The target was a DNA-binding protein from Pseudomonadota, or possibly one domain of it.

Target sequence: MHQQSTITPSSFPPLDQETRPTVSTAAAAYYLDRKMQTLHIWACKENGPVRPVRVHGRLAWPVAEIRRVLGVEG

Starting minibinder sequence: MKELEKRKKELIKELKKKMRKIAASGFLELAKPYLEAEPGDEFFEAILEFGYLAEEYAPPKEAKEFKKLVREYADVAEKMQKIEEANR

Structure prediction before any mutation:
């Protein structure tokens, strides 16, 4: 059985083509060029430049805030 | 660094034990994916998200104690990350 032990982060669309209102921690980390752990620390301490929201008990990261932090609001 | 690594491993064990205790109160099947998370990014995501479940479904004291452990885990992870960045 093939085990997926490697994650391919390049599956995410370019940020300017992202249509979802929120994205996973993996996608947010990719767009922000940060480790996922950095985003986890932000989520826990509520001290980061982007605050996550909860979608059905899952961490979710608002794309509008990611664009704002990166200065690419369109 | 060795002391931080040891504490992080201890916290993983304590967090899993607390998740099992909280889940035993009636939502064990819902908790299973969190308990099975691999160490690292998957585990950190899991304990943050389980904290949200605990706020909703667990007694307030148990949820508070769990989130205190999550905060300590985050503190350790942050210290380790800063040491790694300083060593580049």
């Amino acid at each position: 059985m093939h085990q997926q032990s490697t994650i391919t982060p390049s599956s995410f669309p370019p940020l300017d083509q992202e249509t979802r209102p929120t994205v996973s921690t993996a996608a947010a980390a990719y767009y922000l060029d940060r480790k996922m752990q950095t985003l986890h620390i932000w989520a826990c301490k509520e001290n980061g430049p982007v605050r996550p929201v909860r979608v059905h008990g899952r961490l979710a990261w608002p794309v509008a805030e990611i664009r704002r932090v990166l200065g690419v609001e369109g | 660094m060795k002391e931080l690594e040891k504490r992080k491993k201890e916290l993983i064990k304590e967090l899993k034990k607390k998740m099992r205790k909280i889940a035993a109160s009636g939502f064990l099947e819902l908790a299973k994916p969190y308990l099975e998370a691999e160490p690292g990014d998957e585990f950190f995501e899991a304990i943050l998200e389980f904290g949200y479940l605990a706020e909703e479904y667990a007694p307030p004291k148990e949820a508070k104690e769990f989130k205190k452990l999550v905060r300590e885990y985050a503190d350790v992870a942050e210290k380790m990350q800063k040491i790694e960045e300083a060593n580049r």

All structures and binding effects described here were computed, and none was measured.

The first variant combined the binder mutations V70H and R88H, and its predicted binding was greatly reduced. On helix 4, V70 had only grazed target C44, whereas the larger histidine rested against it. The loop residue R88 had lain near the like charge of target K35, and H88 kept no stable contact. Relieving that repulsion would ordinarily help, so a polar ring may have been unwelcome at position 70, although the two effects were not separated. The starting design remained the incumbent.

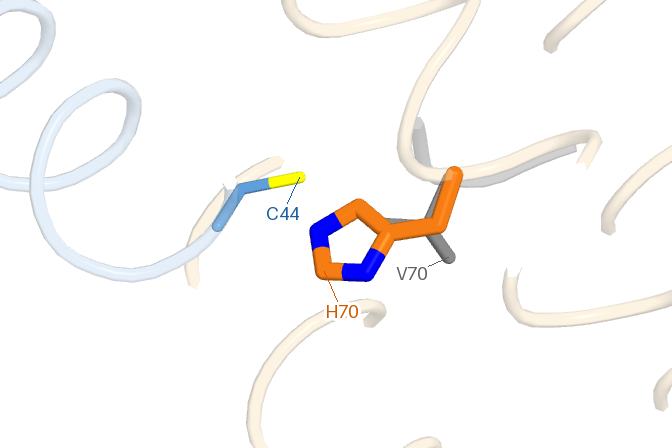
Binder mutation V70H beside target C44, with the old side chain in gray, the new one in orange and the target in blue. Only one of the repeated predictions is pictured each time, with dashes for its possible hydrogen bonds; the text goes by what most predictions agree on, which may be fewer bonds.

With E49K and D75N, the design came out behind in the prediction. On helix 3, E49 had formed a salt bridge with target R58 and a hydrogen bond to the backbone of target L59. Lysine lay against target G57 and R58 but made neither bond. On helix 4, N75 replaced a salt bridge to target K45 with a hydrogen bond. Both mutations withdrew negative charge from beside basic target residues, a plausible reason for the setback.

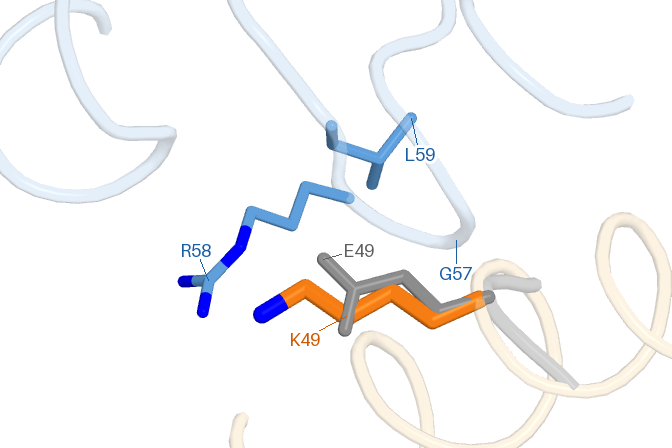
Binder mutation E49K with target G57, R58 and L59.

E49R paired with Q81D made the design far less likely to bind, by the model. Arginine hydrogen-bonded to the backbone of target G57, but it placed a positive charge against target R58. On helix 4, D81 gained a salt bridge to target K35 and kept the hydrogen bond to target Q37, while losing the one to T38. The new bonds apparently could not make up for those surrendered.

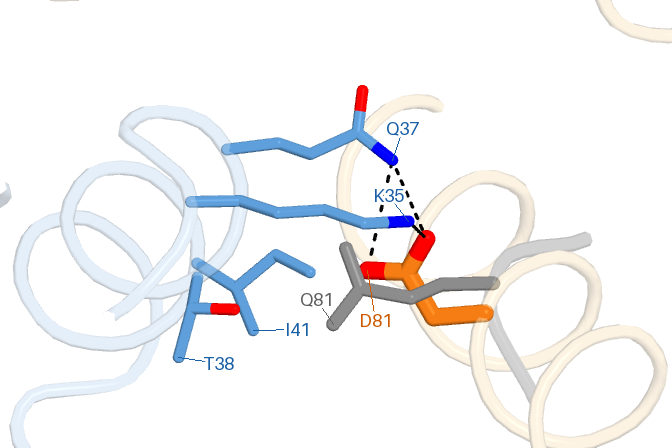
Binder mutation Q81D among target K35, Q37, T38 and I41.

The next variant carried E45L and A77L, and predicted binding improved. On helix 3, L45 gave up the glutamate's hydrogen bonds to target T25 and H40 but still nestled against target H40 and L59. On helix 4, L77 met target Q37 as alanine had, and binder D41 gained a hydrogen bond to the backbone of Q37. Burying more nonpolar surface may explain the gain, though neither leucine could be credited alone. Both were carried forward in the new incumbent.

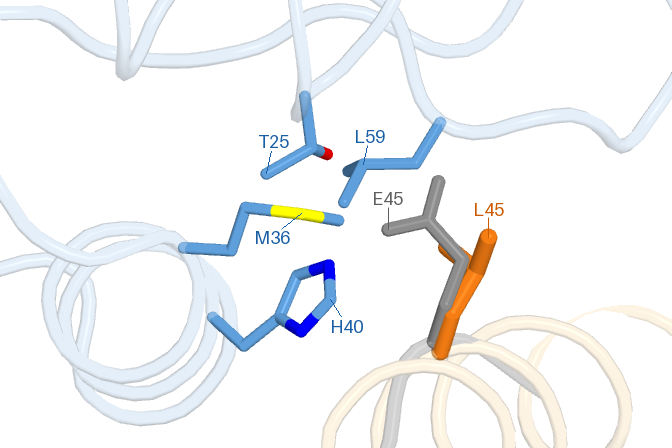
Binder mutation E45L with target T25, M36, H40 and L59.

For L48M with E55Q, both on helix 3, the predicted effect was strongly negative. Methionine touched target H40 and C44 just as leucine had, but Q55 lost the salt bridge to target R54 and found no other target partner. Neighboring contacts also changed, with binder Y52 leaving target L59 and binder R71 leaving target C44. The cost could have come from the missing charge pair, from a poorer fit around the flexible methionine, or from both.

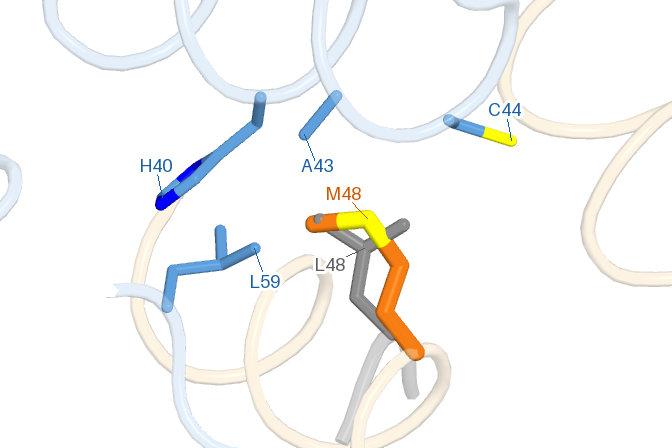
Binder mutation L48M with target H40, A43, C44 and L59.

L77V and Q81E together left predicted binding essentially unchanged. Valine maintained the contact with target Q37 and also reached target I41. Glutamate lost the hydrogen bonds of Q81 to target Q37 and T38, and only skimmed that patch. Perhaps both changes were minor, or added packing offset the lost bonds. The incumbent was retained.

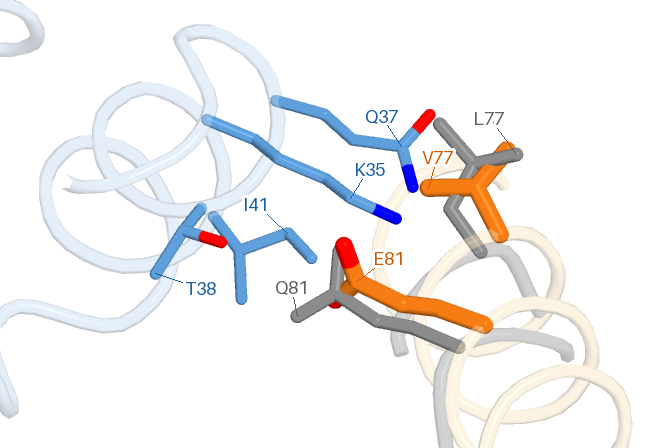
Binder mutations Q81E and L77V near target K35, Q37, T38 and I41.

A variant with L77M and E78Q finished about level with the incumbent in the prediction. M77 lay against target Q37 and formed a backbone hydrogen bond to it. Binder Q78 stayed on target I41 and exchanged a salt bridge to target K45 for a hydrogen bond. This stretch of helix 4 seemed tolerant of conservative replacements, but neither mutation was adopted.

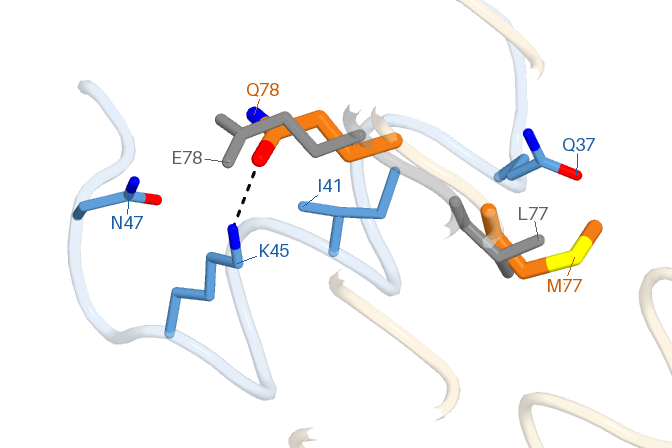
Binder mutations E78Q and L77M with target Q37, I41, K45 and N47.

Introducing Y52H and A74F sharply reduced predicted binding. On helix 3, Y52 had leaned on target R54 and L59, whereas histidine held no lasting contact. On helix 4, phenylalanine still met target C44, but the binder as a whole shifted. Binder F44 left target Q37, and binder D41 traded target M36 and Q37 for hydrogen bonds to T25 and H40. Loss of the tyrosine's support, crowding at position 74, or both may have displaced the binder.

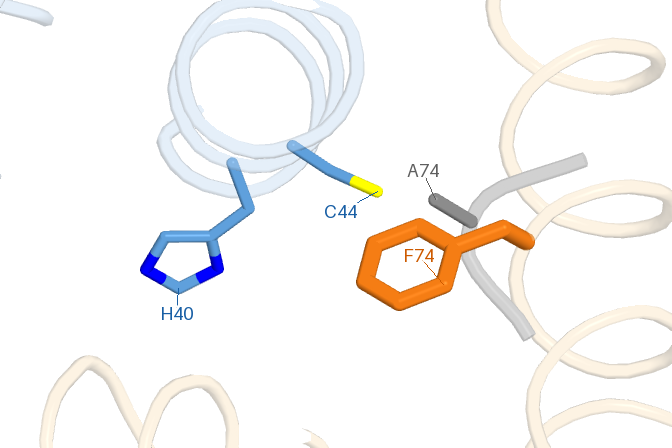
Binder mutation A74F beside target H40 and C44.

The combination of L48H and Y52S came out far behind in the prediction. In the incumbent, L48 had covered target H40 and C44, while binder Y52, a helical turn away, had covered target R54 and L59. The variant could not be placed reliably on the target, so its contacts were unknown. Putting a polar ring and a small polar group at these sites probably disrupted the hydrophobic face of helix 3.

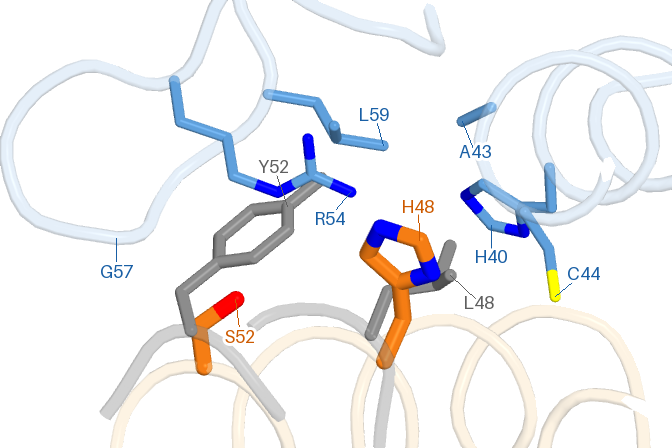
Binder mutations L48H and Y52S with target H40, A43, C44, R54, G57 and L59.

When F44A accompanied E78Q, the predicted effect was large and negative. The ring of F44, on helix 3, had spanned target Q37, H40 and I41, while alanine reached only H40. Q78 remained against target I41 and hydrogen-bonded to target K45. Because E78Q had been tolerated alongside L77M, the missing ring was the likelier cause, although F44A was not tested alone.

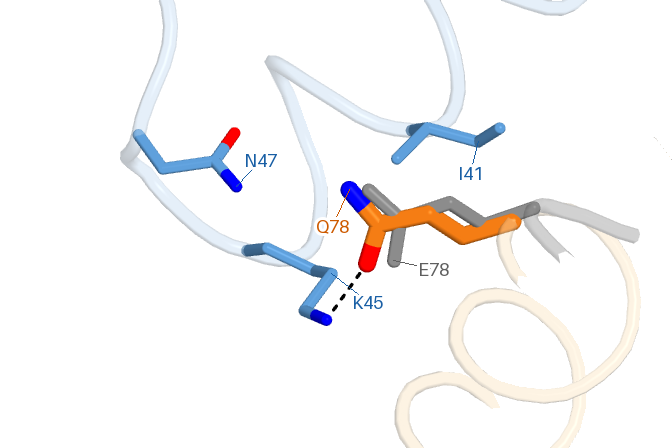
Binder mutation E78Q with target I41, K45 and N47.

L30E and P33E, both on helix 2, made the design more likely to bind, by the model. Neither original residue had consistently touched the target. Nor did E30, but E33 formed a salt bridge with target R58, joining binder E49 at that arginine. The added charge pair offered a natural explanation, though removing a helical proline or making the binder more negative overall could also have contributed. This variant became the incumbent, with both glutamates added to L45 and L77.

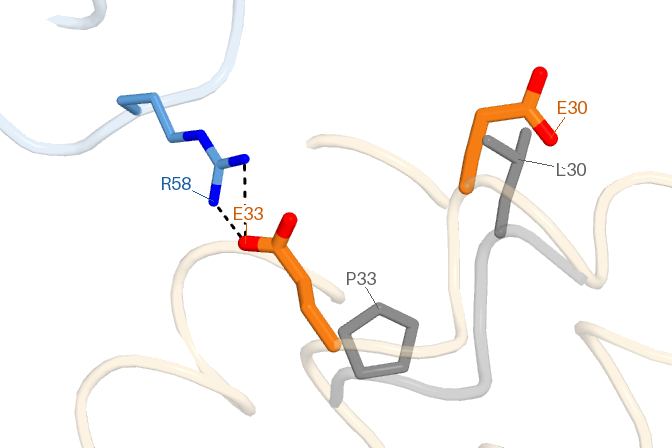
Binder mutations P33E and L30E, shown with target R58.

With F44G and A74M, predicted binding was reduced. Glycine merely brushed target H40, abandoning the rest of the ring's footprint. Methionine, however, extended from helix 4 to target H40 and I41 as well as C44. It may have filled part of the space vacated by phenylalanine, which would explain why the loss was milder than in the F44A variant.

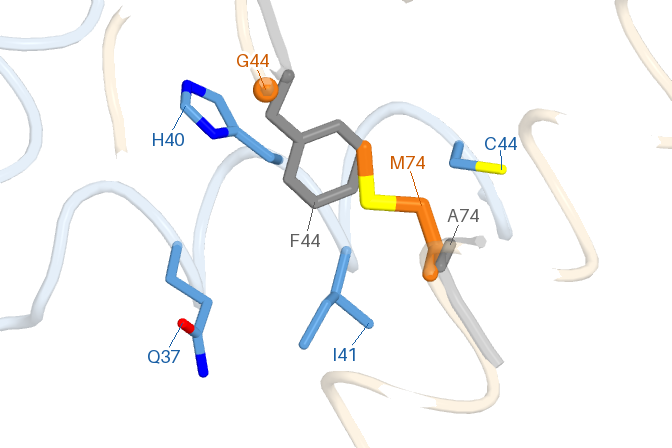
Binder mutations A74M and F44G with target Q37, H40, I41 and C44.

The variant bearing E49L and L77F fell far behind the incumbent in the prediction. Leucine rested on target G57 and R58 but could supply neither the salt bridge to R58 nor the hydrogen bond to the L59 backbone. F77 stayed against target Q37, while binder Q81 lost its hydrogen bond there. The bulky ring may have contributed, but every replacement of E49 had accompanied a loss, suggesting that its carboxylate mattered.

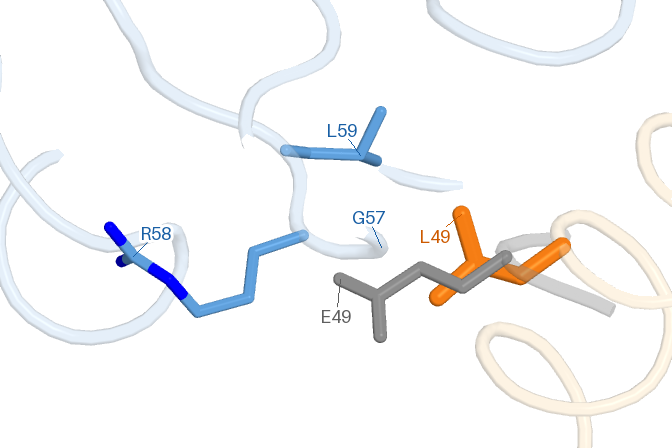
Binder mutation E49L with target G57, R58 and L59.

F44L together with L48S had a strongly negative predicted effect. L44 retained target H40 and I41 but fell short of Q37. Serine gave up target H40 and C44 for a hydrogen bond to target R54, and binder L45 and E49 both lost their hold on target L59. New polar contacts seemed a poor substitute for nonpolar bulk at the center of the interface.

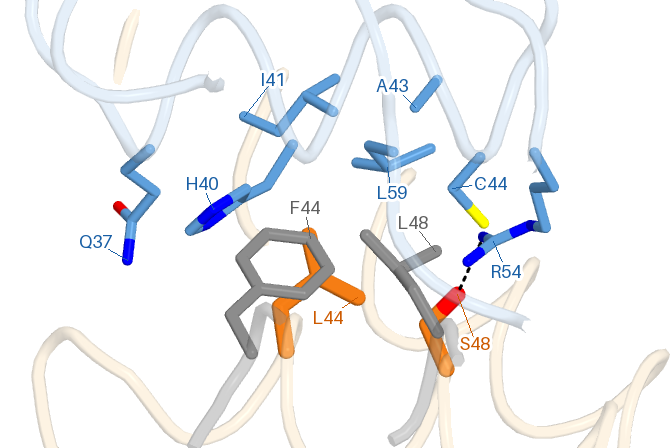
Binder mutations F44L and L48S with target Q37, H40, I41, A43, C44, R54 and L59.

K67I and A74V, both on helix 4, left the design much less likely to bind, by the model. Isoleucine removed a positive charge near target R54, and valine touched target I41 and K45 in addition to C44. Both changes looked favorable, so these contacts did not explain the result. Binder R71 did lose its packing against target C44 and K45, hinting that the branched valine disturbed a close fit.

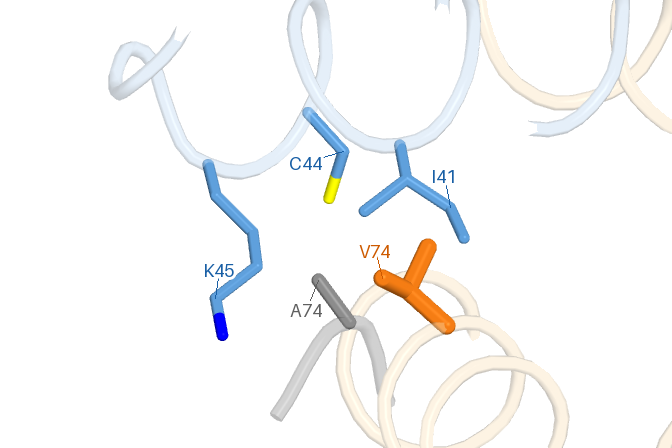
Binder mutation A74V with target I41, C44 and K45.

After the mutations L45T and L48A, predicted binding dropped steeply. Threonine hydrogen-bonded to target H40 but lost the leucine's contact with target L59. Alanine no longer reached target H40 and scarcely met C44, from which binder R71 and A74 also withdrew. Shrinking both leucines probably left the center of the interface underfilled.

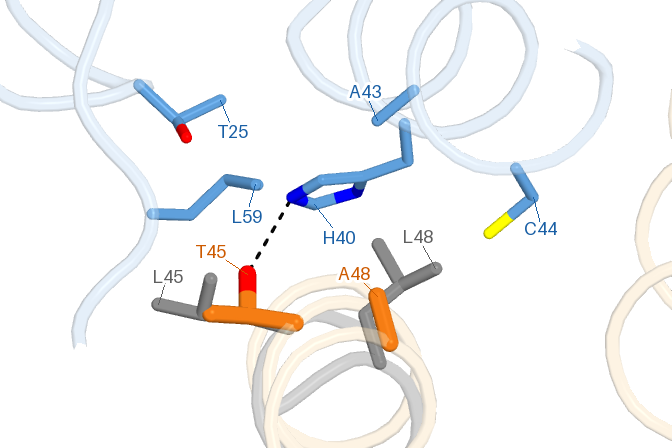
Binder mutations L48A and L45T with target T25, H40, A43, C44 and L59.

The best design overall carried L30E, P33E, E45L and A77L. It came out far ahead of the starting design in the prediction, and its interface was modelled with confidence.

Final sequence: MKELEKRKKELIKELKKKMRKIAASGFLEEAKEYLEAEPGDEFFLAILEFGYLAEEYAPPKEAKEFKKLVREYADVLEKMQKIEEANR

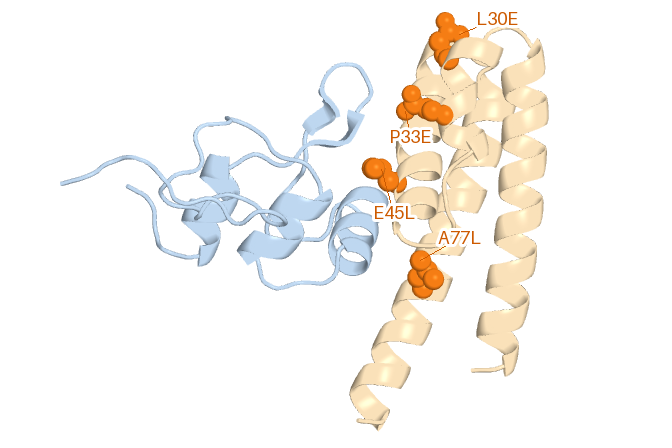
The final complex, with the target in pale blue, the binder in pale orange and side chains that differ from the start as orange spheres.

Because mutations came in pairs, preferences at single positions remained inferences. The predictions favored a nonpolar face on binder helix 3: aromatic F44 over target Q37, H40 and I41, leucine at 48 against target H40 and C44, leucine at 45 against target L59, and tyrosine at 52 across target R54 and L59. Around it they favored acidic binder residues facing basic ones, with E33 and E49 at target R58, E55 at target R54, and D75 and E78 at target K45, although glutamine was tolerated at 78. On helix 4, they preferred alanine at 74 and a medium-sized nonpolar residue at 77, with Q81 bonding to target Q37 and T38. The changes to avoid, by the model, were shrinking the central side chains or making them polar, removing the negative charge at 49 or 55, and adding bulk at 74 while F44 was in place.